# A nanobody against creatinine amidohydrolase, change by change

A helix-borne tyrosine, neighbored by both hydrophobic and charged side chains, marks this site on creatinine amidohydrolase from Eubacteriales. The binder is a nanobody that reaches it mainly through its CDR1 and CDR3 loops. All structures here are models, so every effect on binding is predicted rather than measured.

Target: MSFYFGEKTWEEIDEYRKKNALVILPVGTTEEHGSHLPVETDAIIATEFGRVLGEVCEEKGIPALVMRTIYYGFSMGIVRKWPGCPNVEPDTFTDYIYNIVKSTVEMGFKKIVLLDCHGNHDCLLRTVMRKIADEYNIFIMVLNPFALAGKKYNEIKKDPAGDIHGGEYETSCVLHVRPELVKTDKYTNVDAIRCNSKLRGPVSTWGLQETKTGLFGDPTYSEAETGKAIFDALREEGYSYLEAFYQHQEQSE

Starting binder: QVQLVESGGGSVQAGGSLRLSCAASGRNYSNFNLAWFRQAPGKERENVAVISRKDGSTYYAESVKGRFTISRDNAKNTVYLQMNSLKPEDTAVYYCAAIILTFWPSVDVTSAVYWGQGTQVTVSS

Numbering runs sequentially along each chain, not by an antibody scheme. Each round alters the baseline, the best binder so far, and its changes are kept only if they improve on it.

## Round 1: F to V at position 103, S to E at position 106

In CDR3, F103 rests against target W10, while S106 hydrogen-bonds to target D14 and, through its backbone, R17. The predicted effect is strongly negative, with no reliable pose. Valine may fall short of the tryptophan, and glutamate may repel D14.

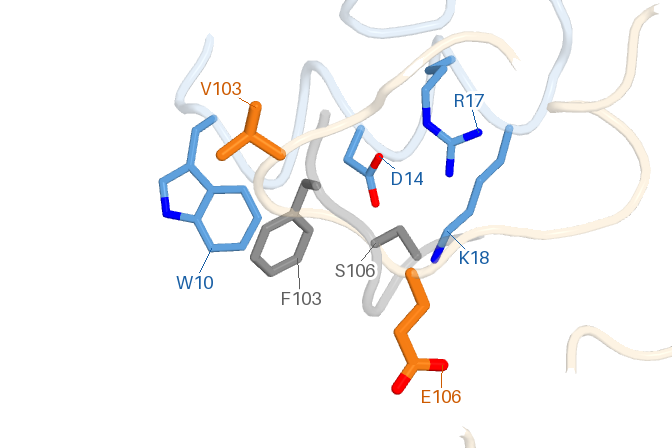
Binder changes at 103 (F to V) and 106 (S to E) near target W10, D14 and R17, with old side chains gray, new ones orange and target residues blue. These views use one predicted model apiece and draw its polar contacts as dashes; only those that persist from model to model count as bonds in the text.

## Round 2: I to R at position 100, S to G at position 106

Binder I100, in CDR3, touches target V105 and Y136; S106 bonds to target D14 and R17. The variant comes out far behind in the prediction and cannot be placed confidently. Arginine probably suits the hydrophobic patch poorly, and glycine lacks serine's hydroxyl.

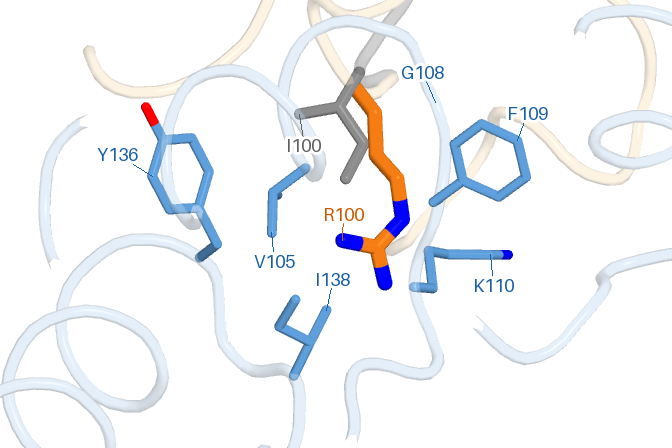
I to R at position 100, overlaid on the earlier pose, near target V105, Y136 and I138.

## Round 3: S to N at position 111, V to L at position 113

In CDR3, S111 only grazes target R17, as V113 does target K110, Y136 and N137. These changes are predicted to weaken binding greatly. No dependable pose emerges, which such light contacts do not explain.

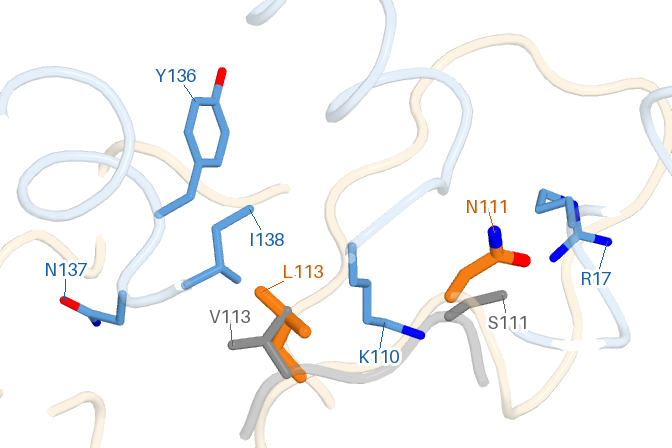
S to N at position 111 and V to L at position 113, near target R17, K110 and N137.

## Round 4: R to W at position 53, I to L at position 100

Binder R53, in CDR2, forms a salt bridge with target E106, and I100 contacts target V105 and Y136. The variant outperforms in silico and becomes the baseline.

Binder W53 makes no lasting contact, while L100 lies against target Y136 and I138, and binder N31 also settles against Y136. Binder D108 loses its salt bridge to target R17, and A112 its backbone bond to target K110. Better packing around the tyrosine may outweigh these polar losses, though neither change is tested alone.

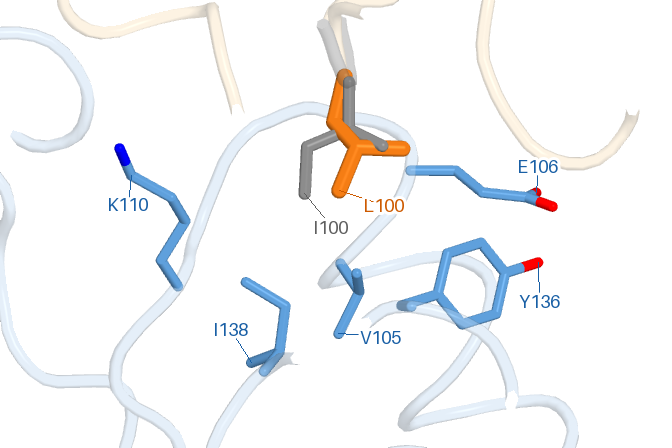
I to L at position 100, near target V105, Y136 and I138.

## Round 5: N to L at position 31, S to Y at position 106

In CDR1, N31 bonds to the target's E135 backbone and touches Y136; binder S106 bonds to target D14 and R17. This design is expected to be a much weaker binder, and its placement is uncertain. Leucine cannot replace the amide's hydrogen bond, and tyrosine may crowd serine's spot.

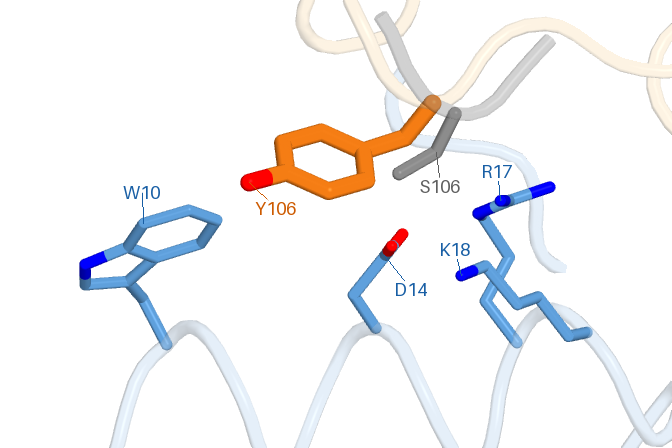
S to Y at position 106, near target W10, D14 and R17.

## Round 6: N to H at position 28, V to M at position 113

Binder N28, in CDR1, bonds to the target's D134 backbone and touches E135; V113 just brushes target Y136 and N137. The predicted effect is positive, so both changes join the baseline.

Binder H28 hydrogen-bonds to target D134 and nestles against it and E135. Binder M113 packs against target K110, N137 and I138, plausibly through its longer, flexible side chain. Either change could supply the gain.

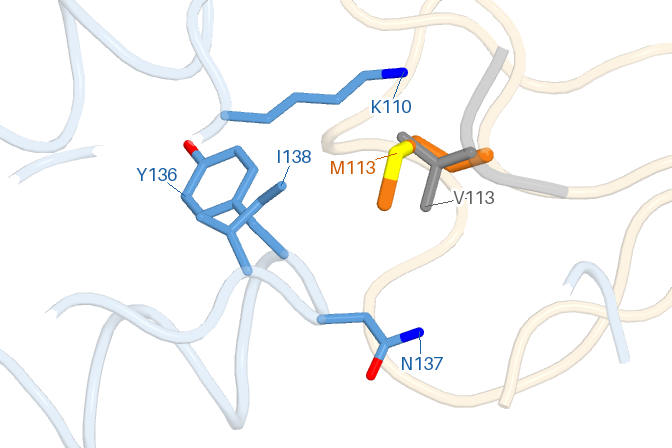
V to M at position 113, near target K110, N137 and I138.

## Round 7: L to D at position 100, L to Q at position 101

Binder L100 contacts target Y136 and I138; L101 leans on target R17 and shares a backbone hydrogen bond with target E106. The pair underperforms badly in silico, leaving no trustworthy pose. Burying aspartate's charge in a hydrophobic patch is a likely cost.

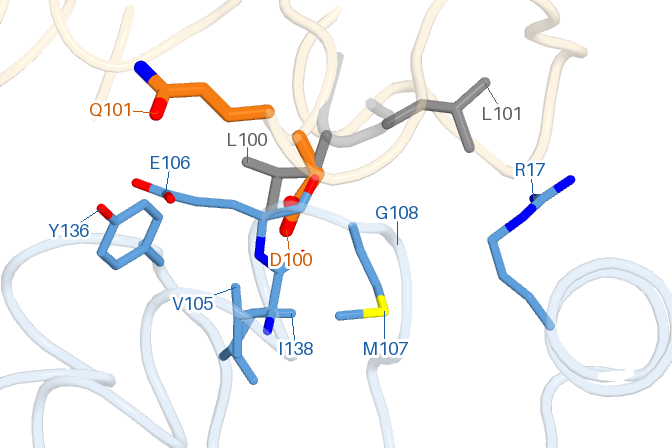
L to D at position 100 and L to Q at position 101, overlaid on the earlier pose, near target R17, Y136 and I138.

## Round 8: L to Y at position 101, S to D at position 111

Binder L101 engages target R17 and E106, while S111 hardly reaches R17. The prediction puts this variant far behind.

Binder D111 gains a salt bridge to target R17, but Y101 only skims target E106, M107 and G108. Binder L100 trades target I138 for V105 and K110, and T102 leaves target M107. The new bridge apparently cannot offset the disturbed loop.

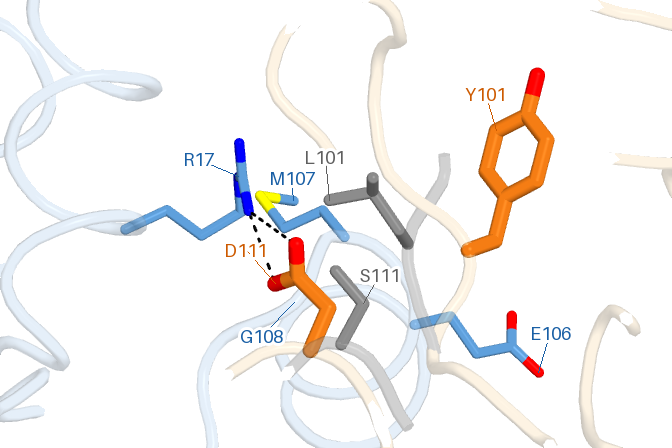
L to Y at position 101 and S to D at position 111, near target R17, E106 and M107.

## Round 9: N to W at position 31, F to Y at position 103

Binder N31 meets target E135 and Y136, and F103 meets target W10. Binding is predicted to weaken sharply, with no convincing pose. Tryptophan may be too bulky, or tyrosine's hydroxyl poorly accommodated.

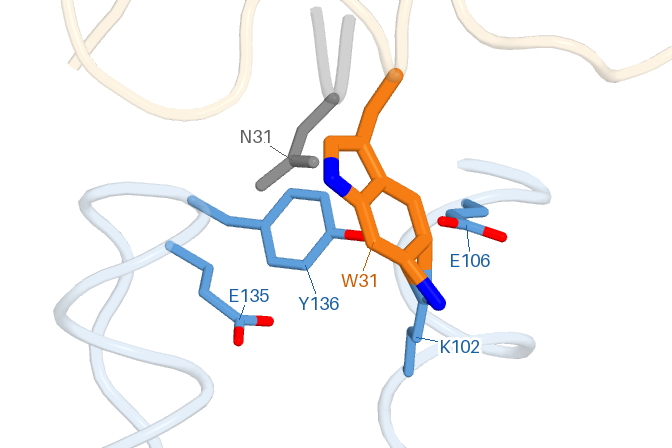
N to W at position 31, near target E135 and Y136.

## Round 10: F to W at position 32, T to S at position 110

In CDR1, F32 lies against target Y136; in CDR3, T110's backbone bonds to target K110. A much weaker binder is expected.

Both contacts survive, and binder S110 adds a bond to target R17. However, binder L100, L101 and T102 lose their links to target I138, E106 and M107, respectively. The larger ring may displace that stretch, though serine could contribute.

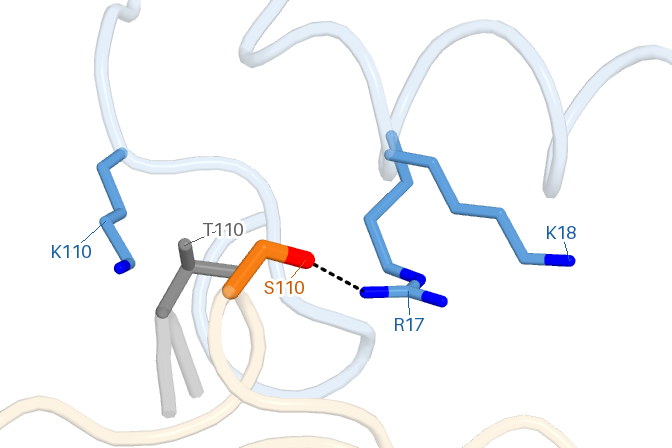
T to S at position 110, near target R17, K18 and K110.

## Round 11: L to I at position 100, T to A at position 102

Binder L100 touches target Y136 and I138, and T102 touches target M107. The predicted effect is negative.

Binder I100 contacts target V105 and E106 instead. Binder A102 retains target M107 and takes over L101's backbone bond to target E106. As in round 4, leucine's shape may suit this patch better than isoleucine's.

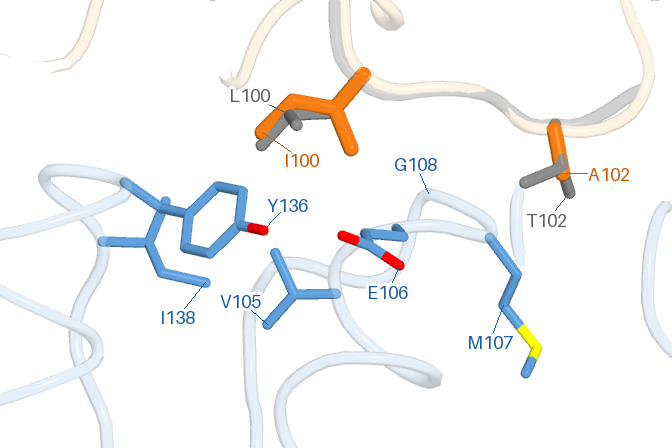
L to I at position 100 and T to A at position 102, near target V105, M107 and Y136.

## Round 12: N to S at position 31, S to V at position 106

Binder N31 contacts target E135 and Y136, and S106 bonds to target D14. The design underperforms severely in silico and finds no clear pose. Serine may be too short to bond as asparagine does, and valine offers D14 no hydroxyl.

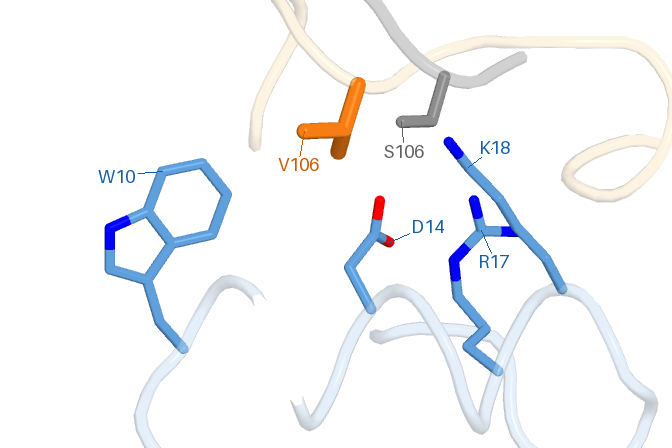
S to V at position 106, near target W10, D14 and R17.

## Round 13: L to G at position 101, A to H at position 112

Binder L101 touches target R17 and bonds to the target's E106 backbone; A112 has no stable contact. Predicted binding is essentially unchanged, so the baseline stays.

Glycine preserves the backbone bond, and binder H112's backbone bonds to target K110. Binder S106 and T110 gain bonds to target R17, and T110 touches target K18, but L100 loses target I138. Gains and losses may cancel.

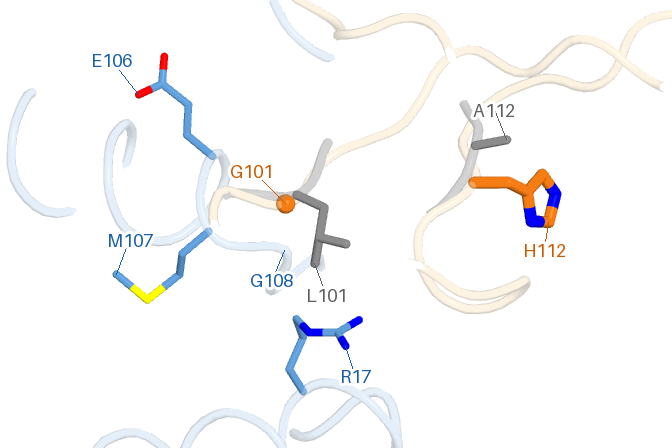
L to G at position 101 and A to H at position 112, with target R17, E106 and M107.

## Round 14: T to Y at position 110, M to P at position 113

Binder T110's backbone bonds to target K110, and M113 covers target K110, N137 and I138. The predicted effect is heavily negative, and the pose is unresolved. Proline may distort the loop while giving up methionine's reach, and tyrosine may not fit.

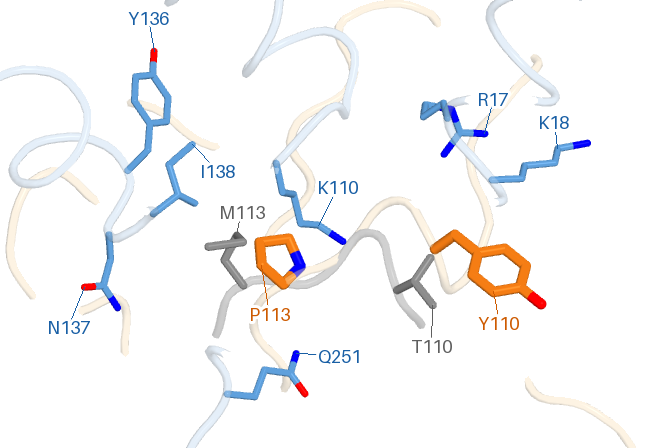
T to Y at position 110 and M to P at position 113, near target R17, K110, N137 and I138.

## The resulting design

The best design comes from round 6 and carries H28, W53, L100 and M113. It comes out far ahead of the start in the prediction, with moderate confidence in its interface.

Final binder: QVQLVESGGGSVQAGGSLRLSCAASGRHYSNFNLAWFRQAPGKERENVAVISWKDGSTYYAESVKGRFTISRDNAKNTVYLQMNSLKPEDTAVYYCAAILLTFWPSVDVTSAMYWGQGTQVTVSS

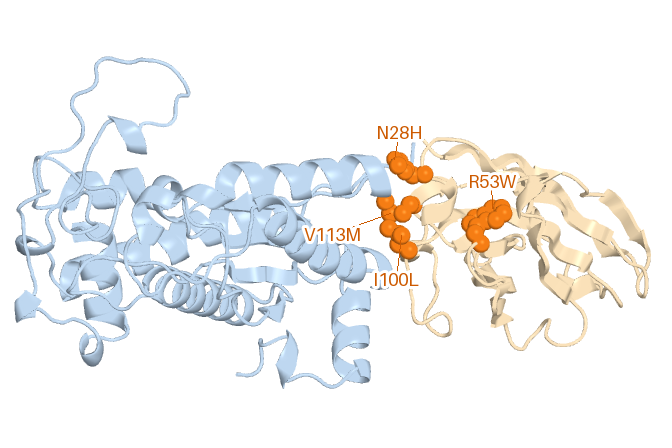
The final complex, with the target pale blue, the binder pale orange and changed side chains as orange spheres.

## What this target wants

The predictions favor hydrophobic packing around target Y136 and I138, supplied by binder F32, L100 and M113. They favor hydrogen-bonding or positive side chains facing target D134 and E135, as binder R27, H28 and N31 provide. Along CDR3, they favor threonine at 102 against target M107, phenylalanine at 103 against target W10, a small hydroxyl at 106 for target D14, and backbone bonds to target E106 and K110. At binder position 101, the backbone seems to matter more than leucine's side chain.

Because changes come in pairs, single-position lessons remain inferences. On the binder, the predictions argue against charge at 100, proline at 113, replacing N31, F103 or S106, and adding polar contacts at the expense of packing at both 100 and 102.